User: The target is a ferroxidase from a fungus of uncertain classification, possibly just one domain of it. Where does the binder, a nanobody, sit?

Target: MSIGEYHQCSDETLDLIVENLEAIGDETEIDGFDVEYSQGVMTLKLGAHGTYVINKQPPNQQIWLSSPKSGPKRYDYDKESNKWFYHRDNHTLDGLLNEELSEALGQPIDVLAH

Starting nanobody: QLQLVESGGGLVQAGGSLRLSCTASGSASIMGWFRQGPGKEREFVASIRWDGSKTYYVDSVKGRFTISRDNAKNTLYLQMNSLKSEDTAVYYCAAPDPSPPYSRSHWGKGTRVTVSS

Co-folded model of the target and the binder:
């Protein structure tokens, strides 16, 4: 994958996630909810549930996640499915976020809804 | 105007099984089951994407509960096996709004499950 394709795919994914998380933050009752995204680094604060950091990693053409629940993950892009996979067990970035955030926020979450 | 109607709750002995159903008036990108036990806050149980490709479960039900959906019938299922007294709760079907902003949730009225020891 070219570096230009990498930025296009990673930006599309993270921009949509940020948009959906901002909308969720407008409806949530959880104190300390905050999402920031700047220069390829997203920080999602969930108050007492901790802080997620999700960043682009261009040298590896990956997206990296630090989850306060499940720890660090590194995702590779699959062009056929347009998804970011954790190669160890084939779960996806959105799958992990949907599961952990649905549990933390007590509502059904789809970070890639559009 | 997404409407969700749960059914299949009841009284069951510990170790038993129940299957819950949720009929939706339309489709959603993800649907889920949540439950609220006596004196407890509502908690996540399981969710499934519209295409069935991903299922998610809270740790306490893994291996015992199975979520599935039949998109032709707009119906979500929760097969609950090896039930325990701590599974006693009102079970709610929920989904995000199919329209922007997708942040709002639609909830059914719930179906009661009581597990007797």
């Amino acid at each position: 994958m070219s570096i230009g394709e990498y930025h296009q795919c990673s930006d599309e994914t993270l921009d949509l996630i940020v948009e959906n998380l901002e909308a969720i933050g407008d409806e949530t009752e959880i104190d300390g909810f905050d999402v920031e995204y700047s220069q390829g680094v997203m920080t999602l604060k969930l108050g007492a549930h901790g802080t997620y950091v999700i960043n682009k990693q261009p040298p590896n053409q990956q997206i990296w996640l630090s989850s306060p629940k499940s720890g660090p993950k590194r995702y590779d892009y699959d062009k056929e499915s347009n998804k970011w996979f954790y190669h160890r067990d084939n779960h996806t970035l959105d799958g992990l976020l949907n599961e952990e955030l649905s549990e933390a926020l007590g509502q059904p979450i789809d970070v890639l809804a559009h | 105007q997404l409407q969700l109607v749960e059914s299949g709750g009841g009284l069951v002995q510990a170790g038993g099984s129940l299957r819950l159903s949720c009929t939706a008036s339309g489709s959603a990108s993800i649907m889920g089951w949540f439950r609220q036990g006596p004196g407890k806050e509502r908690e996540f149980v399981a969710s499934i994407r519209w295409d069935g490709s991903k299922t998610y479960y809270v740790d306490s039900v893994k291996g015992r509960f199975t979520i599935s959906r039949d998109n032709a019938k707009n119906t979500l299922y929760l097969q609950m096996n090896s039930l325990k007294s701590e599974d006693t709760a009102v079970y709610y079907c929920a989904a995000p709004d199919p329209s922007p902003p997708y942040s709002r949730s639609h909830w059914g009225k719930g179906t009661r499950v009581t597990v007797s020891s």

Expert: It lies against two target helices, around Ala23 and Glu99, and the loop from Gly106 to His114. All structures and binding effects here come from computation, not measurement. Numbering is sequential along each chain, not by antibody convention. Each round builds on the best design so far, the reference.

User: What comes of mutating the binder's arginine 49 to serine and tyrosine 56 to glutamine?

Expert: The pair is predicted to be neutral, so the reference stays. Position 49 loses its salt bridge to target Asp94, while Gln56 adds hydrogen bonds to target Glu99, Glu100 and Glu103. These effects may cancel.

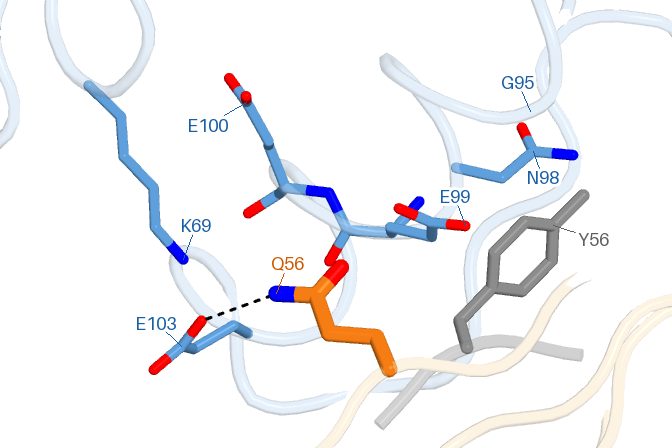
Tyrosine 56 to glutamine near target Glu99, Glu100 and Glu103, with the old side chain gray, the new orange and target residues blue. Only one of the repeated predictions is pictured each time, with dashes for its possible hydrogen bonds; the text follows the consensus of the predictions, so the two can differ.

User: And tyrosine 56 to lysine with tyrosine 102 to leucine?

Expert: The calculation strongly disfavors them. The tyrosines rest against target Glu99, Ala113 and His114, but the variant cannot be placed reliably, so its contacts are unknown.

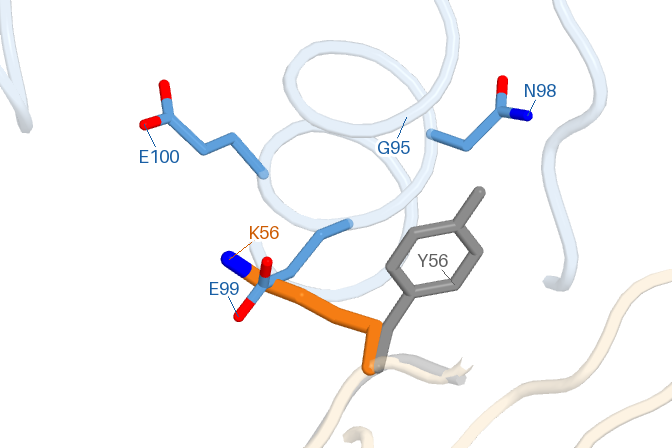
Tyrosine 56 to lysine, overlaid on the reference pose near target Glu99.

User: What about glycine 52 to aspartate and serine 53 to aspartate?

Expert: Predicted affinity increases, and this becomes the reference. Neither original residue holds a lasting contact; now Asp52 grazes target Lys83, and binder Pro101 meets target Ala23. Attraction to the positive lysine may help, though neither mutation is tested alone.

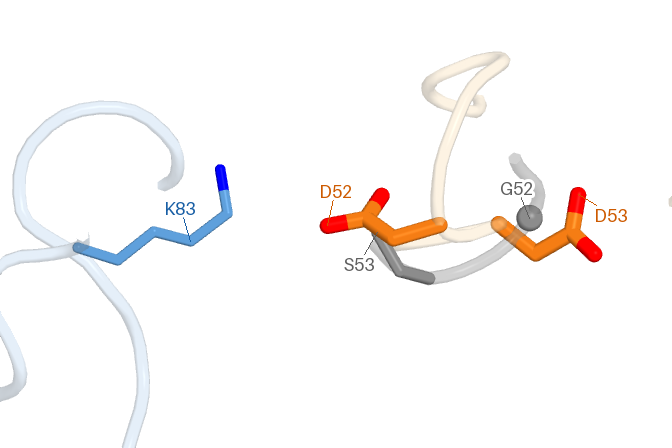
Glycine 52 and serine 53 to aspartate near target Lys83, with the old binder overlaid on the new pose.

User: Lysine 54 to serine and proline 96 to leucine?

Expert: This scores far above the reference and replaces it. Position 54 stays out of contact, and Leu96 sits against target Pro108 as proline does. Elsewhere, binder Tyr57 gains a backbone hydrogen bond to target Glu99, while two other hydrogen bonds go. The contacts do not explain so large a gain.

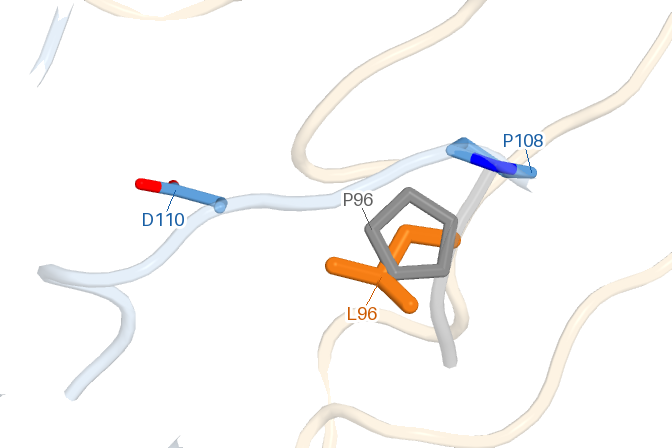
Proline 96 to leucine beside target Pro108 and Asp110.

User: How about leucine 96 to phenylalanine with tyrosine 102 to valine?

Expert: Predicted affinity decreases. Phe96 reaches beyond target Pro108 to Ile24 and Ala113, but Val102 gives up the tyrosine's contacts with target Ala113 and His114, including a hydrogen bond. That loss may outweigh the added packing.

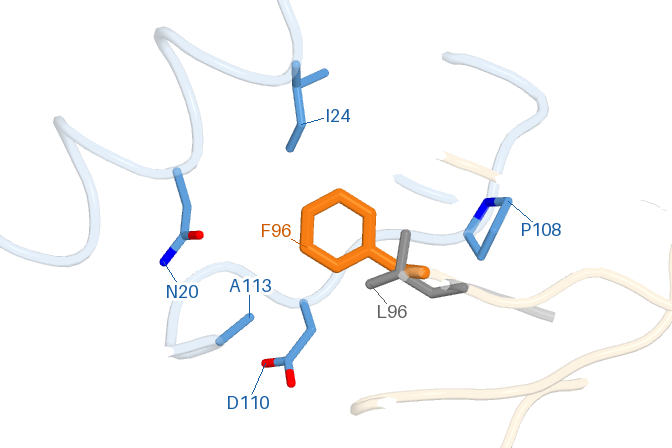
Leucine 96 to phenylalanine among target Ile24, Pro108 and Ala113.

User: Arginine 49 to serine and leucine 96 to tyrosine?

Expert: This round is predicted to be strongly deleterious. Tyr96 touches more of the target loop and hydrogen-bonds to target Asn20, but the pose shifts, and Arg49's salt bridge, by now with target Asp110, disappears. More contact at one position need not mean a better overall fit.

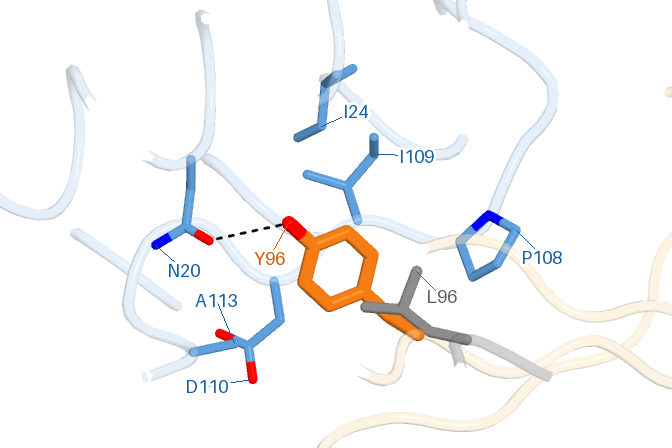
Leucine 96 to tyrosine near target Asn20, Ile24 and Pro108.

User: What of isoleucine 30 to leucine with tyrosine 102 to tryptophan?

Expert: They score far below the reference. Leu30 trades target Ile109 for Pro108 and Asp110. Trp102 still lies against target Ala113 and His114 but lacks the hydrogen bond to the His114 backbone. Either change could be responsible.

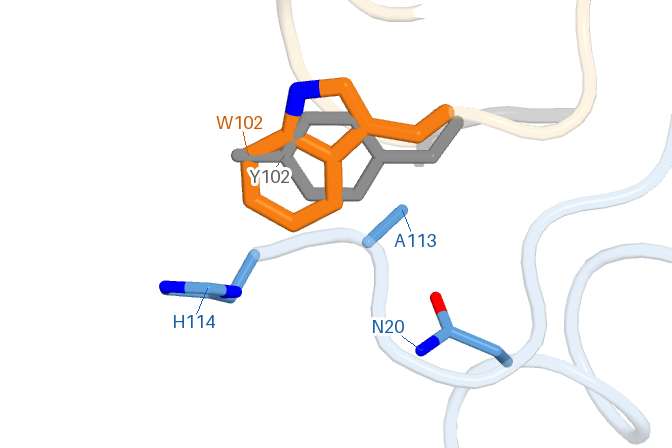
Tyrosine 102 to tryptophan beside target Ala113 and His114.

User: Arginine 49 to proline and serine 103 to arginine?

Expert: Predicted affinity decreases sharply. Pro49 cannot form the bridge to target Asp110. Small Ser103 nestles against target Ala23, Ile24 and Glu27, whereas arginine only brushes Glu27, perhaps for lack of room. Neighboring binder Tyr102 also loses target His114.

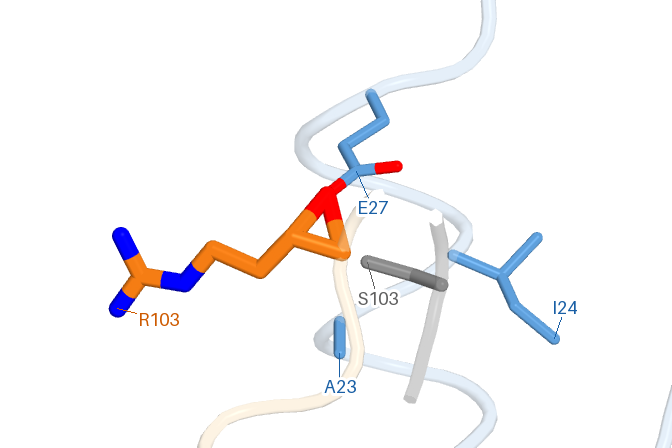
Serine 103 to arginine by target Ala23, Ile24 and Glu27.

User: And isoleucine 30 to leucine with serine 103 to asparagine?

Expert: The prediction is neutral, leaving the reference unchanged. Leu30 only skims the target loop, while Asn103 keeps target Ile24 and adds hydrogen bonds to target Asn20 and the Asp110 backbone. These may offset hydrogen bonds lost by binder Tyr56 and Tyr102.

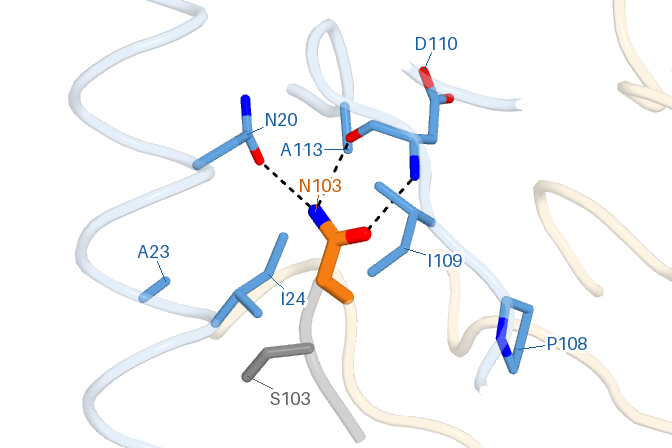
Serine 103 to asparagine near target Asn20, Ile24 and Asp110.

User: Serine 54 to glutamate and proline 98 to alanine?

Expert: The calculation favors this pair, which becomes the reference. Binder position 98 has no stable contact before or after, and Glu54 comes near target Asp94, a like charge. Binder Ile30 picks up target Pro108, but the contacts offer no clear explanation.

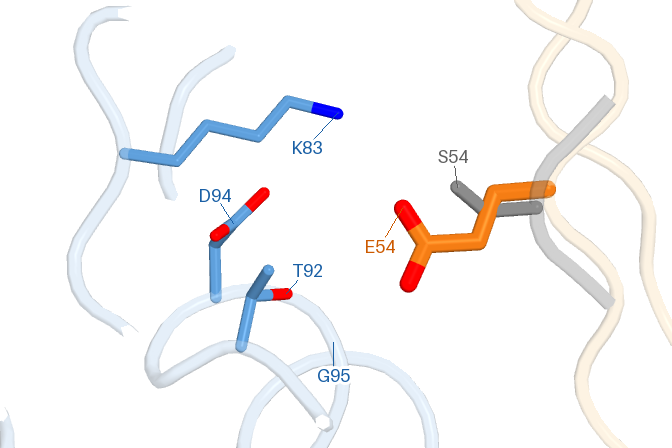
Serine 54 to glutamate near target Lys83 and Asp94.

User: What about arginine 49 to valine with glutamate 54 to leucine?

Expert: That scores far below the reference. Arg49 now bridges to both target Asp94 and Asp110, which valine cannot do. Hydrophobic residues probably suit this charged patch poorly, although the variant has no dependable pose to inspect.

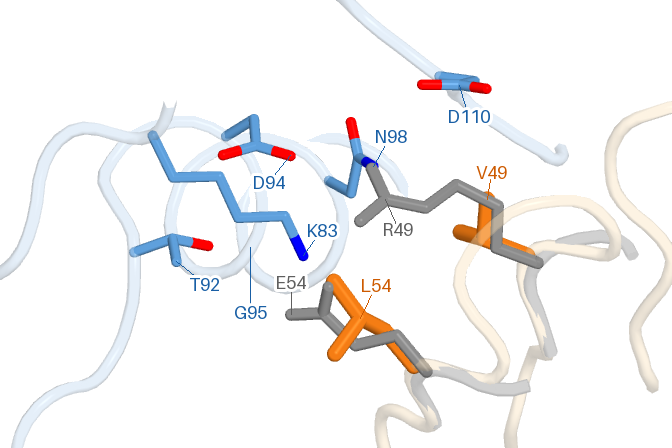
Arginine 49 to valine and glutamate 54 to leucine, overlaid on the reference pose near target Lys83, Asp94 and Asp110.

User: Serine 29 to arginine and tyrosine 56 to histidine?

Expert: Together they are predicted to be deleterious. Arg29 turns a glancing contact with target Asp110 into a salt bridge. However, His56 loses the tyrosine's packing and hydrogen bond with target Asn98, and binder Tyr57 and Lys62 let go of target Glu99. Those losses may dominate.

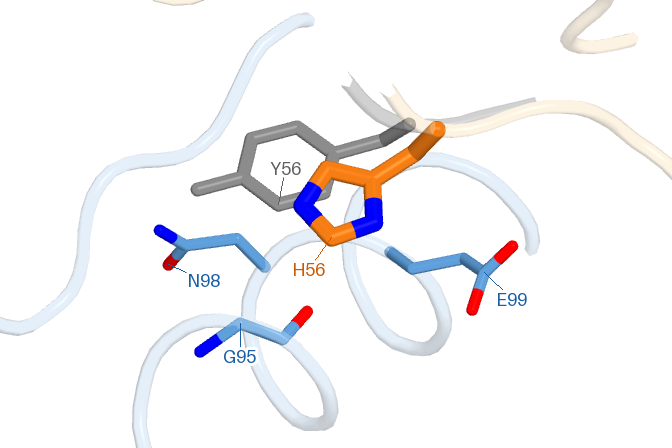
Tyrosine 56 to histidine beside target Gly95, Asn98 and Glu99.

User: How do arginine 104 to threonine and serine 105 to aspartate fare?

Expert: They are strongly disfavored by the calculation, with no trustworthy placement. In the reference, Arg104 lightly touches target Glu27 and Ser105 rests on target Pro108. Removing a positive charge and adding a negative one plausibly hurts at this acidic site.

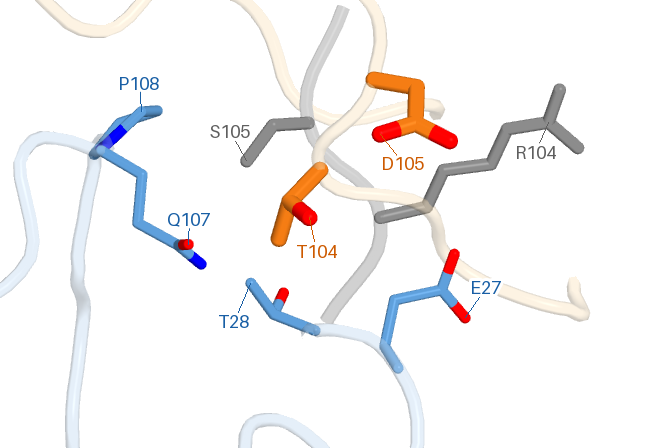
Arginine 104 to threonine and serine 105 to aspartate, overlaid on the reference pose near target Glu27 and Pro108.

User: Arginine 49 to glutamine and alanine 94 to phenylalanine?

Expert: Predicted affinity decreases greatly, and the pose is uncertain. Glutamine lacks the charge for Arg49's salt bridges, and phenylalanine may be too bulky where binder Ala94 meets target Pro108.

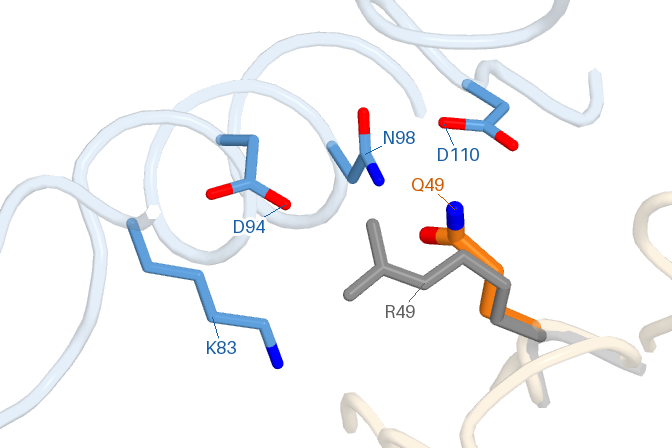
Arginine 49 to glutamine, overlaid on the reference pose near target Asp94 and Asp110.

User: And tyrosine 56 to threonine with arginine 104 to asparagine?

Expert: This round scores far below the reference. Thr56 keeps target Gly95 and Glu99 but loses Asn98, and Asn104 drops the light contact with target Glu27. Salt bridges to target Asp94 and Glu99 also go. Shorter reach and lost positive charge may both contribute.

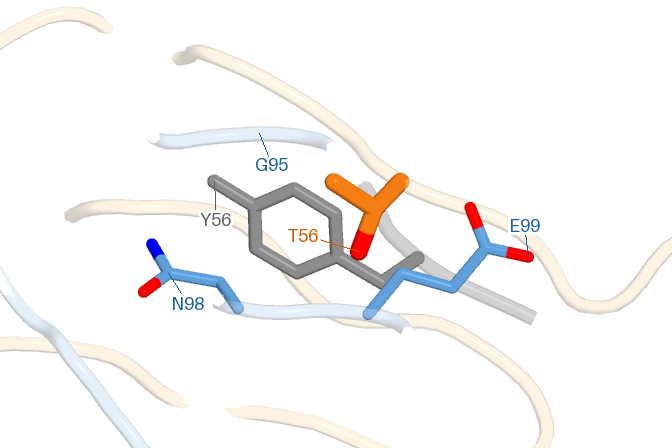
Tyrosine 56 to threonine by target Gly95, Asn98 and Glu99.

User: Serine 47 to glycine and aspartate 52 to leucine?

Expert: The mutations are predicted to be strongly deleterious. Gly47 loses a faint contact with target Ser102. Asp52 has a salt bridge to target Lys83 in this reference, and leucine merely grazes that lysine, suggesting that the charge matters.

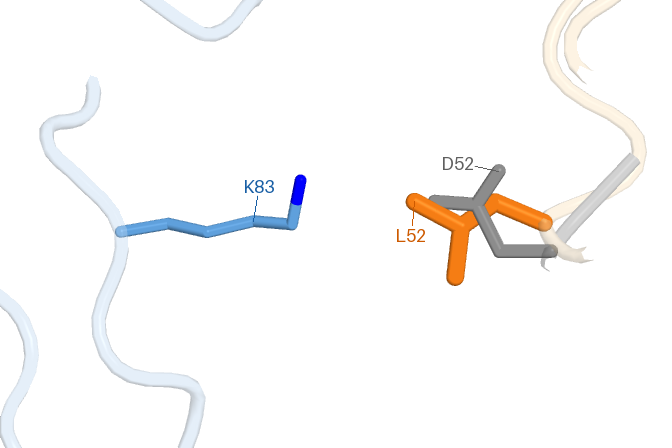
Aspartate 52 to leucine beside target Lys83.

User: What about glutamate 54 to serine with serine 105 to alanine?

Expert: The calculation disfavors them. Ala105 still contacts target Pro108, and Ser54 removes the like charge near target Asp94, yet binder Arg49 loses its bridge to that aspartate. Glu54 might help orient the arginine, though this pair cannot establish that.

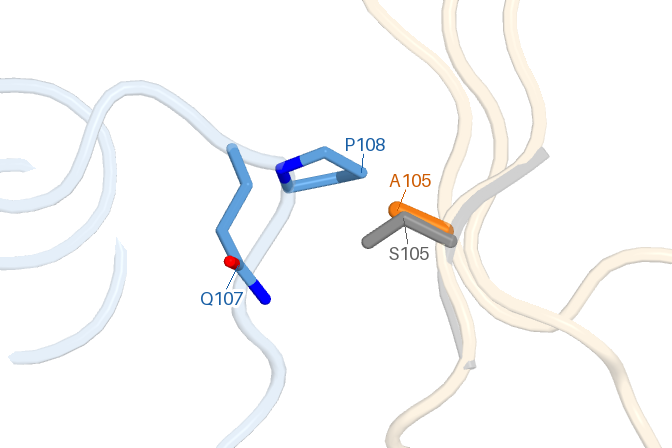
Serine 105 to alanine near target Gln107 and Pro108.

User: Which design is best overall?

Expert: The reference carrying Asp52, Ser53 replaced by aspartate, Glu54, Leu96 and Ala98. It scores far above the start, and its interface is predicted with confidence.

Final nanobody: QLQLVESGGGLVQAGGSLRLSCTASGSASIMGWFRQGPGKEREFVASIRWDDDETYYVDSVKGRFTISRDNAKNTLYLQMNSLKSEDTAVYYCAALDASPPYSRSHWGKGTRVTVSS

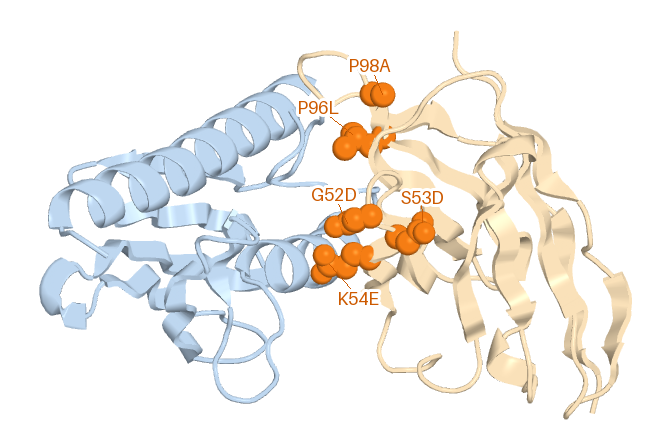
The final complex, with the target pale blue, the binder pale orange and side chains that differ from the start as orange spheres.

User: So what does this target want from a binder?

Expert: The predictions favor matched charges: binder Arg49 with target Asp94 and Asp110, binder Asp52 with target Lys83, and binder Lys62 with target Glu99. They also favor tyrosine at 56, reaching target Asn98, and at 102, against target Ala113 and His114. The binder's hydrophobic Ile30, Phe34, Ala94, Leu96 and Trp107 surround target Pro108, while a compact polar residue at 103 suits the helix around target Ile24.

Since the mutations come in pairs, advice on single positions is an inference. The predictions argue against removing the charges at binder positions 49, 52 and 104, placing bulky residues at 94 or 103, or putting an acid at 105. Larger rings at 96 add contacts, but bring no predicted gain in the pairs tried.